The target is a LytTr DNA-binding domain-containing protein from Geosporobacter subterraneus, possibly just one domain of it. Its site spans strands, loops and the start of a helix, and mixes aromatic side chains with charged ones.

Target sequence: MKPFSEERLDITIQRLRKGCTHKLASYDYNQEKMLDCFVNLKLMDKIAVWDQEKIKIIDFQEILYVTVEGRQSVIITEFGRFFVHLNLKELEVKLPKEKFFRTHRAFIINLENIDEISLWFNNTFVVRMKNCRDEIPVSRTFVKEFRNAIGL

Starting design, a helical minibinder of 87 residues: PSREEIEESFIQKFHLMARELMDPDPSEKSLRKAVAELIRLIRRRGFSPVEVFRKAMRQLREIGIPEKYLERLEKIFEDEYERVLAE

Here is the predicted structure of the unmutated complex.
């Protein structure tokens, strides 16, 4: 994580306040608190993540799925891949439970972007997202809840 | 679908099998059956199971799947490949 001046961070927050919501008020310029304040400003249908030296704002509907590569979470969208410092547990809390579902210890999917669901061995499922060739497992731990979530 | 798309579909199945081994209580009996069935399918479609598996393992290592799961998948693949060839 790169340090940056409180003045630069303040300018970034003021810019976001003008573009996202007028509810932005006094905020703590501590980097971790600033990110929490940014998220708590109710960016409706969006998540804010660090992408190297800048905050990237990603619409929930653009997210296809989230997975883990090495020790980092990566958000997969139609337009790119974004490595993030939050783990899947933390992301699961930040993503709306009505739209996102944890299918596996290493995957969270966007239920609205499912294209196909196929049977897999041992009465589990494989999910494929719209405009995406990746096959995503629904592990046995999550199968029962998954069936309920999609009406199977 | 193109021949490349078909091969990628097979590679993705080996990815799914690696993810099954990462489960705290993997269903190895069912997994072995699935590996054997996938090997038969790959052969029926005119692909080399060994070449497809090697490509999958390379990708899985690049993603950072822990080697202990990859070593286990290799053993299962070798066992089932020999079993299928003996049929």
């Amino acid at each position: 994580m790169k340090p940056f001046s409180e003045e630069r961070l303040d300018i970034t927050i003021q810019r976001l306040r003008k573009g996202c919501t007028h509810k932005l008020a006094s905020y703590d310029y501590n980097q971790e608190k600033m990110l929490d304040c940014f998220v708590n400003l109710k960016l409706m249908d969006k998540i804010a993540v660090w992408d190297q030296e800048k905050i990237k704002i990603i619409d929930f509907q653009e997210i296809l799925y989230v997975t883990v590569e090495g020790r980092q979470s990566v958000i997969i969208t139609e337009f790119g891949r974004f490595f993030v410092h939050l783990n899947l547990k933390e992301l699961e809390v930040k993503l709306p439970k009505e739209k996102f579902f944890r299918t596996h210890r290493a995957f969270i999917i966007n239920l609205e972007n499912i294209d196909e669901i196929s049977l897999w061995f041992n009465n589990t499922f494989v999910v494929r997202m719209k405009n995406c060739r990746d096959e995503i497992p629904v592990s046995r731990t999550f199968v029962k809840e998954f069936r309920n979530a999609i009406g199977l | 679908p193109s021949r490349e798309e078909i091969e990628e579909s097979f590679i993705q199945k080996f990815h799914l099998m690696a993810r099954e081994l990462m489960d705290p209580d993997p269903s190895e009996k069912s997994l072995r059956k699935a590996v054997a069935e996938l090997i038969r399918l790959i052969r029926r479609r005119g692909f080399s199971p060994v070449e497809v598996f090697r490509k999958a393992m390379r990708q899985l290592r690049e993603i950072g799947i822990p080697e202990k799961y990859l070593e286990r998948l290799e053993k299962i693949f070798e066992d089932e490949y020999e079993r299928v060839l003996a049929e």

The binder's first helix lies across target Trp120, Val126, Glu135 and Pro137 and reaches His104, while its second helix meets target Phe121. Each trial mutates the parent, the best design so far, which is replaced only when a variant scores above it. Nothing is measured in a lab: a model predicts each structure, and its rating of the interface decides each outcome.

## Trial 1: positions 13 and 31

Binder Lys13, in the first helix, rests on target Trp120 and forms a salt bridge with Glu135, while binder Leu31, in the second, touches target Phe121. What does Lys13Leu + Leu31Phe do?

The pair is predicted to weaken binding, and the model cannot place the variant reliably. Leucine cannot form the salt bridge, which is a plausible cost, but this trial does not separate the mutations.

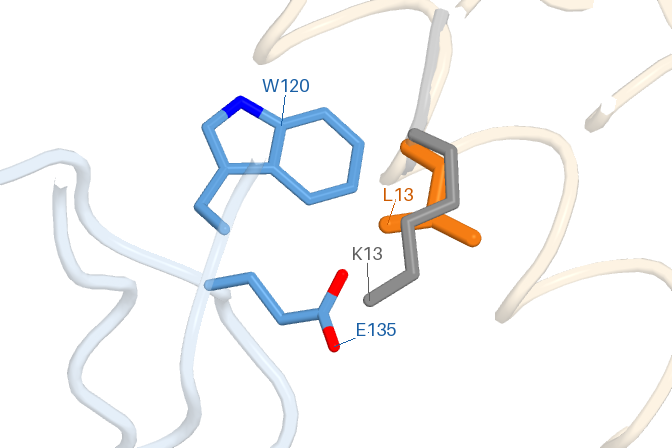
Lys13Leu, laid onto the parent's pose near target Trp120 and Glu135, with the old side chain gray, the new one orange and target residues blue. Only one of the repeated predictions is pictured each time, with dashes for its possible hydrogen bonds; the text counts only contacts that most of the models share.

## Trial 2: positions 24 and 27

In the binder's first loop, Pro24 grazes target Arg105, and Ser27 grazes target Phe121, Asn122 and Arg140. How does Pro24Tyr + Ser27Trp fare?

Predicted binding is essentially unchanged, so the parent stays. Trp27 settles against target Asn122 and Arg140, while Tyr24 only brushes Arg105 and Thr141. These positions seem to have room for rings without gaining much from them.

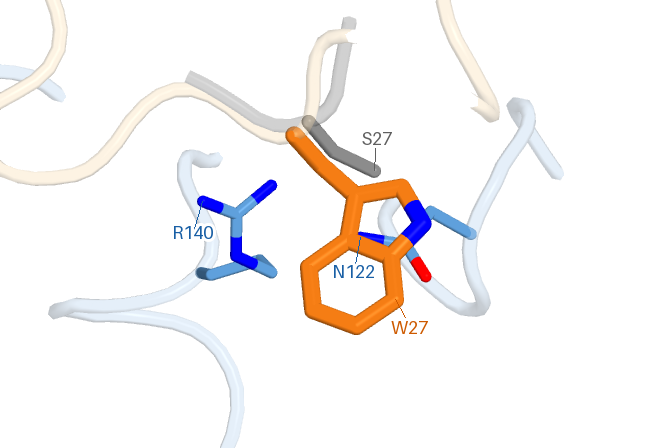
Ser27Trp beside target Asn122 and Arg140.

## Trial 3: positions 17 and 20

Along the binder's first helix, Met17 touches target Trp120, and Glu20 lies against target Phe121 while pairing with Arg140. What follows from Met17Phe + Glu20Tyr?

The variant is predicted to bind better and becomes the parent. Phe17 contacts both target Trp120 and Phe121. Tyr20 gives up the salt bridge but touches target Phe121 and Asn122, hydrogen bonding to the latter, and binder Asp23 gains contact with target Ser139. Fuller coverage of the aromatic patch probably helps, though neither mutation can be credited alone.

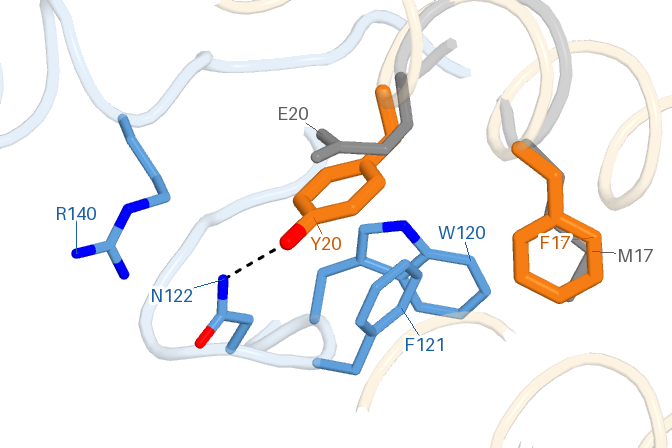
Met17Phe and Glu20Tyr among target Trp120, Phe121, Asn122 and Arg140.

## Trial 4: positions 16 and 19

Binder Leu16 nestles among target Trp120, Val126, Glu135 and Pro137. A helical turn away, binder Arg19 lies on target His104, Phe107 and Pro137, with a backbone hydrogen bond to His104. What is the effect of Leu16Asn + Arg19Lys?

The variant scores far below the parent and has no dependable pose. Polar asparagine is likely a poor match for the largely hydrophobic seat of Leu16, although losing arginine's flat guanidinium group may also contribute.

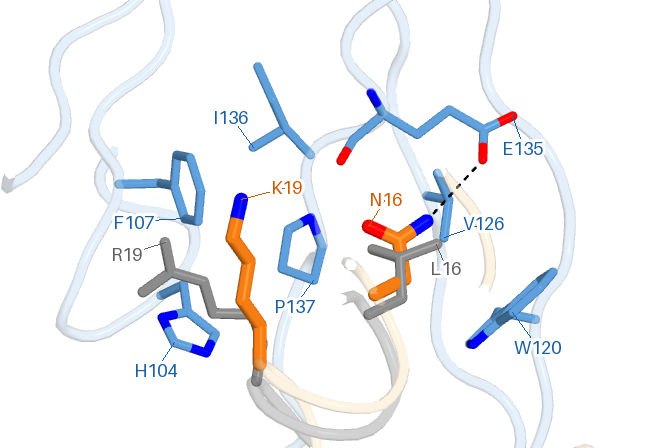
Leu16Asn and Arg19Lys near target His104, Phe107, Trp120, Val126 and Pro137.

## Trial 5: position 23

Binder Asp23, in the first loop, touches target Ser139 and hydrogen bonds to the backbone of Arg140. Asp23Glu keeps the charge and adds one methylene. How does it compare?

It is predicted to diminish binding. Glu23 still touches target Ser139, but the hydrogen bond is gone, and binder Ser30 loses its packing against target Asn122. The longer side chain probably holds its carboxylate too far out for these nearby polar groups.

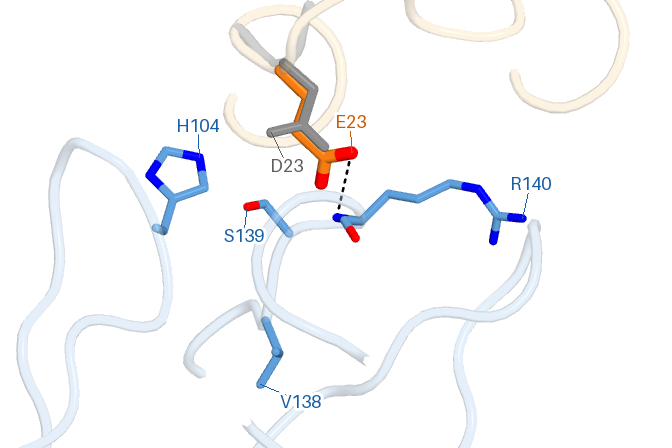
Asp23Glu beside target Ser139 and Arg140.

## Trial 6: positions 20 and 34

Binder Tyr20 touches target Phe121 and hydrogen bonds to Asn122, while binder Ala34 meets Phe121 from the second helix. What happens with Tyr20Phe + Ala34Arg?

This variant is expected to be a much weaker binder, and its placement is uncertain. A long, charged arginine may crowd target Phe121 where alanine fits, and phenylalanine lacks the hydroxyl for a side-chain hydrogen bond. Either or both could be responsible.

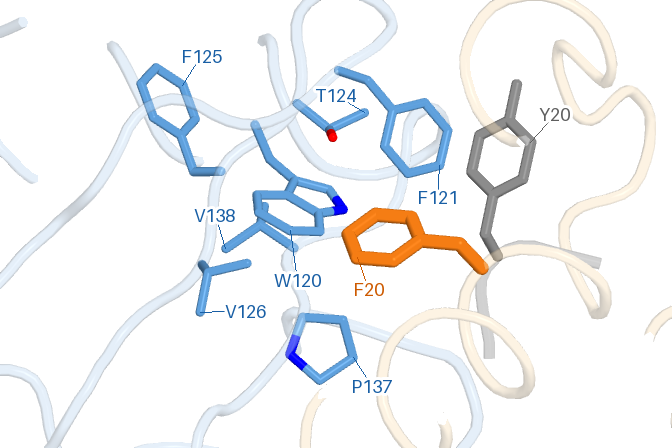
Tyr20Phe with target Trp120, Phe121, Val126 and Pro137.

## Trial 7: position 64

Binder Gly64, in the loop after the third helix, makes only glancing contact with target Gly70. What does Gly64Leu bring?

The variant scores level with the parent and is set aside. Leu64 does lean on target Gly70, but a glycine at the edge of the site presumably offers little surface to bury.

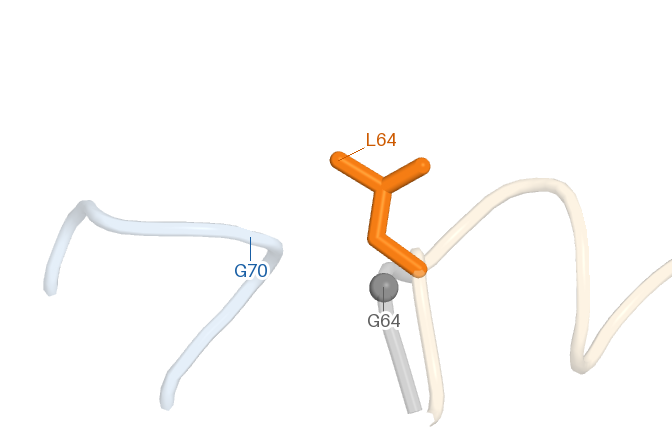
Gly64Leu next to target Gly70.

## Trial 8: positions 8 and 13

In the binder's first helix, Glu8 has no lasting contact with the target, whereas Lys13 touches target Trp120 and pairs with Glu135. How does Glu8Leu + Lys13Ile turn out?

It is predicted to weaken binding sharply, and no trustworthy pose emerges. As in trial 1, a hydrophobic residue replaces the lysine facing an acid. That makes position 13 the likelier cause, though an effect of Leu8 cannot be excluded.

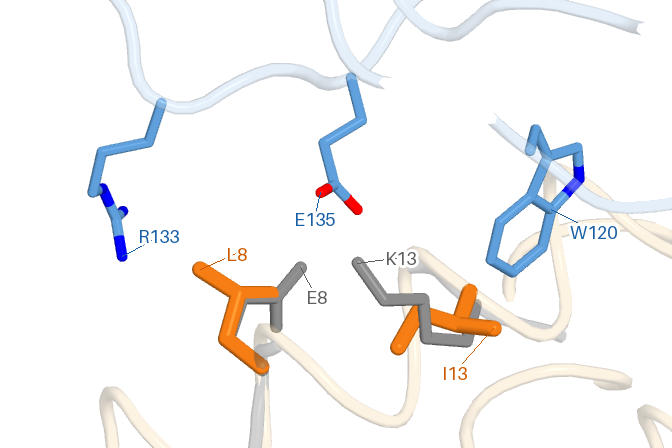
Glu8Leu and Lys13Ile, laid onto the parent's pose near target Trp120, Arg133 and Glu135.

## Trial 9: position 22

Binder Met22, at the end of the first helix, lies against target His104 and Arg105. What comes of Met22Trp?

Predicted binding holds steady, and methionine is retained. Trp22 contacts target Arg105 and Ala106 instead, while binder Ile63 loses its contact with target Glu69. The larger side chain appears to trade contacts without a net gain.

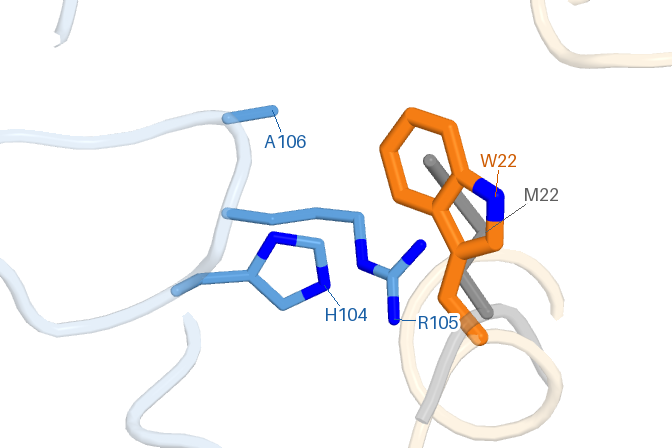
Met22Trp beside target His104, Arg105 and Ala106.

## Trial 10: position 31

Binder Leu31 touches target Phe121 from the second helix. What does Leu31Phe do on its own?

It is predicted to strengthen binding and is carried forward. Phe31 meets the same target residue, and ring against ring probably makes a better fit. The surroundings shift too: binder Tyr20 trades packing on target Asn122 for Trp120, and binder Asp23 gains a hydrogen bond to target Thr141. Binder Lys13 and Ser30 ease away from target Trp120 and Phe121, respectively. The result points to Lys13Leu as the liability in trial 1, although the parent differs there.

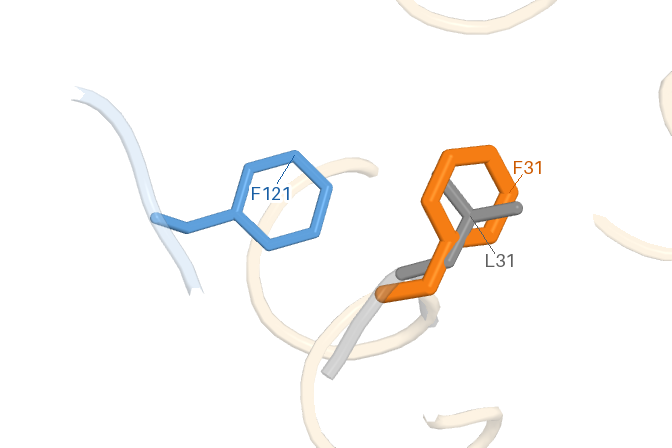
Leu31Phe against target Phe121.

## Trial 11: position 25

Binder Asp25, in the first loop, only skims target Arg140. Asp25Asn keeps its shape and removes its charge. What is the result?

The variant is predicted to bind worse, even though Asn25 makes a backbone hydrogen bond with target Arg140. A likely explanation is that aspartate is attracted to the positive arginine even without close contact, and a neutral amide loses that pull.

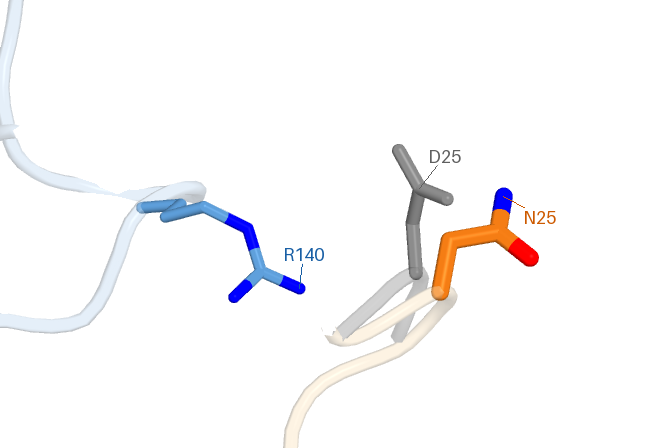
Asp25Asn near target Arg140.

## Trial 12: positions 17 and 27

Binder Phe17 sits on target Trp120 and Phe121, and binder Ser27 brushes target Asn122 from the loop. Where does Phe17Trp + Ser27Ala land?

It scores well below the parent, by a wide margin, and the model finds no convincing pose. Position 27 tolerates tryptophan in trial 2, so suspicion falls mainly on Trp17, whose double ring may be too big for the space. The mutations are not tested separately, however.

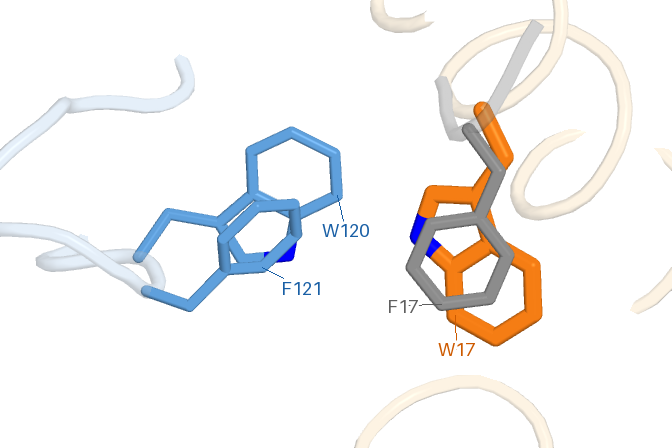
Phe17Trp by target Trp120 and Phe121.

## Trial 13: position 19

Binder Arg19 lies along target His104, Phe107 and Pro137 and makes a backbone hydrogen bond with His104. How does Arg19Gln perform?

It is expected to be a weaker binder. Gln19 keeps the hydrogen bond and the contacts with target Phe107 and Pro137, but no longer packs against His104. The shorter side chain probably covers too little of this ring-lined surface.

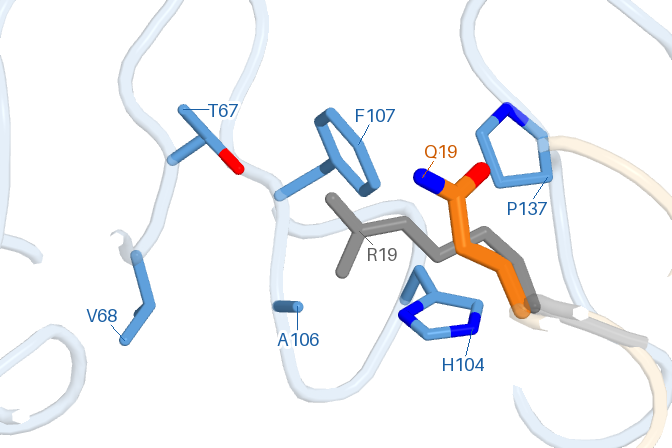
Arg19Gln among target His104, Phe107 and Pro137.

## Trial 14: positions 19 and 47

Binder Arg19 still contacts target His104, Phe107 and Pro137, while binder Phe47, in the loop after the second helix, has no regular target contact. What does Arg19Tyr + Phe47Leu do?

The pair is predicted to boost binding greatly, and both mutations enter the parent. Tyr19 keeps the contacts of arginine and adds target Ala106, although binder Asp23 loses its hydrogen bond to target Thr141. A broad, rigid ring plausibly suits this surface. Leu47 stays clear of the target, so Tyr19 is the likelier source of the gain, but Leu47 could act through the binder's fold.

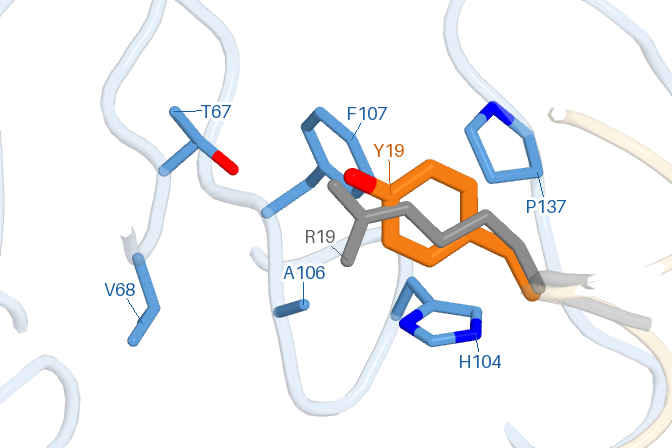
Arg19Tyr among target His104, Ala106, Phe107 and Pro137.

## Trial 15: position 30

Binder Ser30, in the second helix, lightly touches target Phe121 and Asn122. What effect does Ser30Ala have?

The prediction hardly moves, and serine stays. Ala30 rests against target Asn122, suggesting that either small residue fits and the hydroxyl matters little.

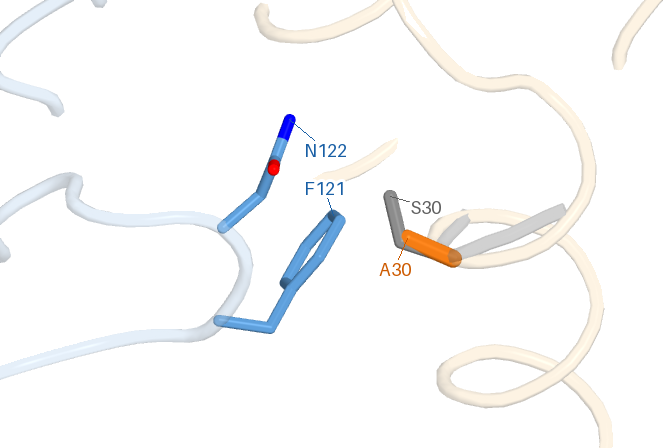
Ser30Ala beside target Phe121 and Asn122.

## Trial 16: positions 13 and 23

Binder Lys13 forms a salt bridge with target Glu135, and binder Asp23 touches and hydrogen bonds to target Ser139. How does Lys13Arg + Asp23Tyr compare?

The variant is predicted to bind far worse and cannot be positioned with confidence. Since even glutamate is unfavorable at position 23, bulky tyrosine is a reasonable suspect. Arginine preserves the charge at position 13, but its different shape may also carry a cost.

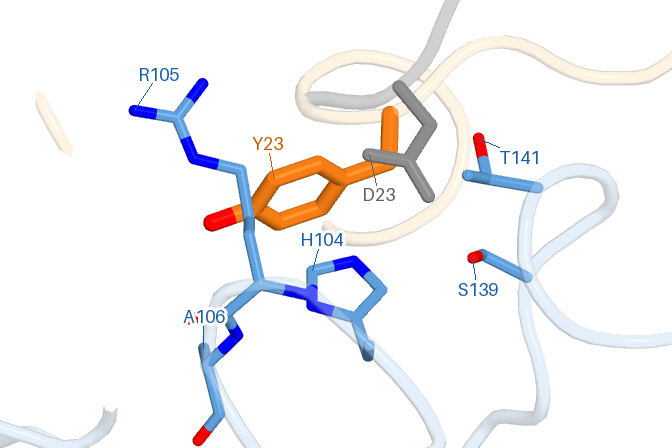
Asp23Tyr, laid onto the parent's pose near target His104, Arg105, Ser139 and Thr141.

## Trial 17: positions 20 and 63

Binder Tyr20 touches target Phe121 and hydrogen bonds to Asn122. Binder Ile63, in the third helix, shares a backbone-to-backbone hydrogen bond with target Gly70. What happens with Tyr20Asp + Ile63Tyr?

The variant scores about the same as the parent, which stands. Asp20 hydrogen bonds to target Trp120, and Tyr63 keeps the backbone link. Binder Asp23 gains a hydrogen bond to the backbone of target Arg140, while binder Tyr19 loses target Ala106 and binder Asp25 loses a salt bridge that it makes with Arg140 in this parent. Gains and losses may cancel, and position 20 does not seem to require a ring.

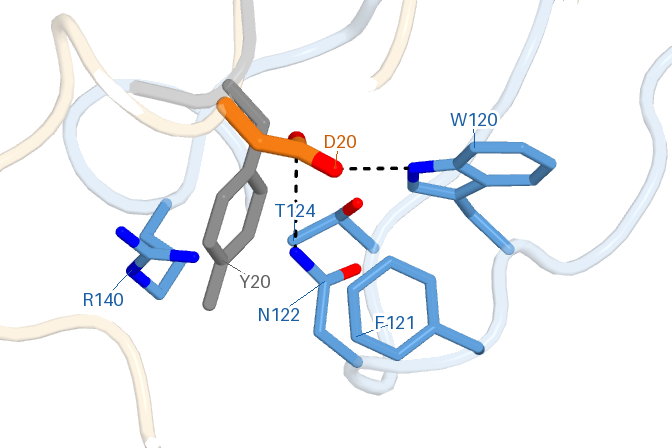
Tyr20Asp among target Trp120, Phe121, Asn122 and Arg140.

## The resulting design

The best design comes from trial 14 and carries Met17Phe + Arg19Tyr + Glu20Tyr + Leu31Phe + Phe47Leu. It is predicted to bind far better than the starting design, with a confidently modelled interface.

Final sequence: PSREEIEESFIQKFHLFAYYLMDPDPSEKSFRKAVAELIRLIRRRGLSPVEVFRKAMRQLREIGIPEKYLERLEKIFEDEYERVLAE

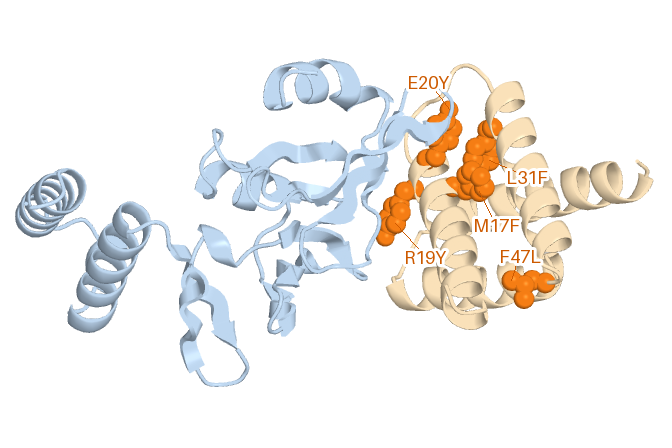
The final complex, with the target pale blue, the binder pale orange and side chains that differ from the start as orange spheres.

The predictions favor a binder that covers this target's rings with well-fitted hydrophobic side chains. Binder Leu16 sits among target Trp120, Val126 and Pro137, binder Phe17 spans target Trp120 and Phe121, and binder Phe31 and the small Ala34 meet Phe121. At binder position 19, tyrosine is the best side chain tried against target His104, Ala106, Phe107 and Pro137.

Around this core, the predictions favor specific polar partners: binder Gln12 and Lys13 at target Glu135, a short Asp23 at target Ser139, and a negative Asp25 near target Arg140. Binder position 20 accepts tyrosine or aspartate, both of which hydrogen bond to the target. Binder positions 22, 24, 27, 30, 63 and 64 appear tolerant but yield no gain from the mutations tried.

The clearest things to avoid in the binder are glutamine at 19, glutamate at 23 and asparagine at 25, each predicted to weaken binding on its own. Paired mutations also warn, less conclusively, against replacing Lys13, making position 16 polar, or putting tryptophan at 17, tyrosine at 23 or arginine at 34.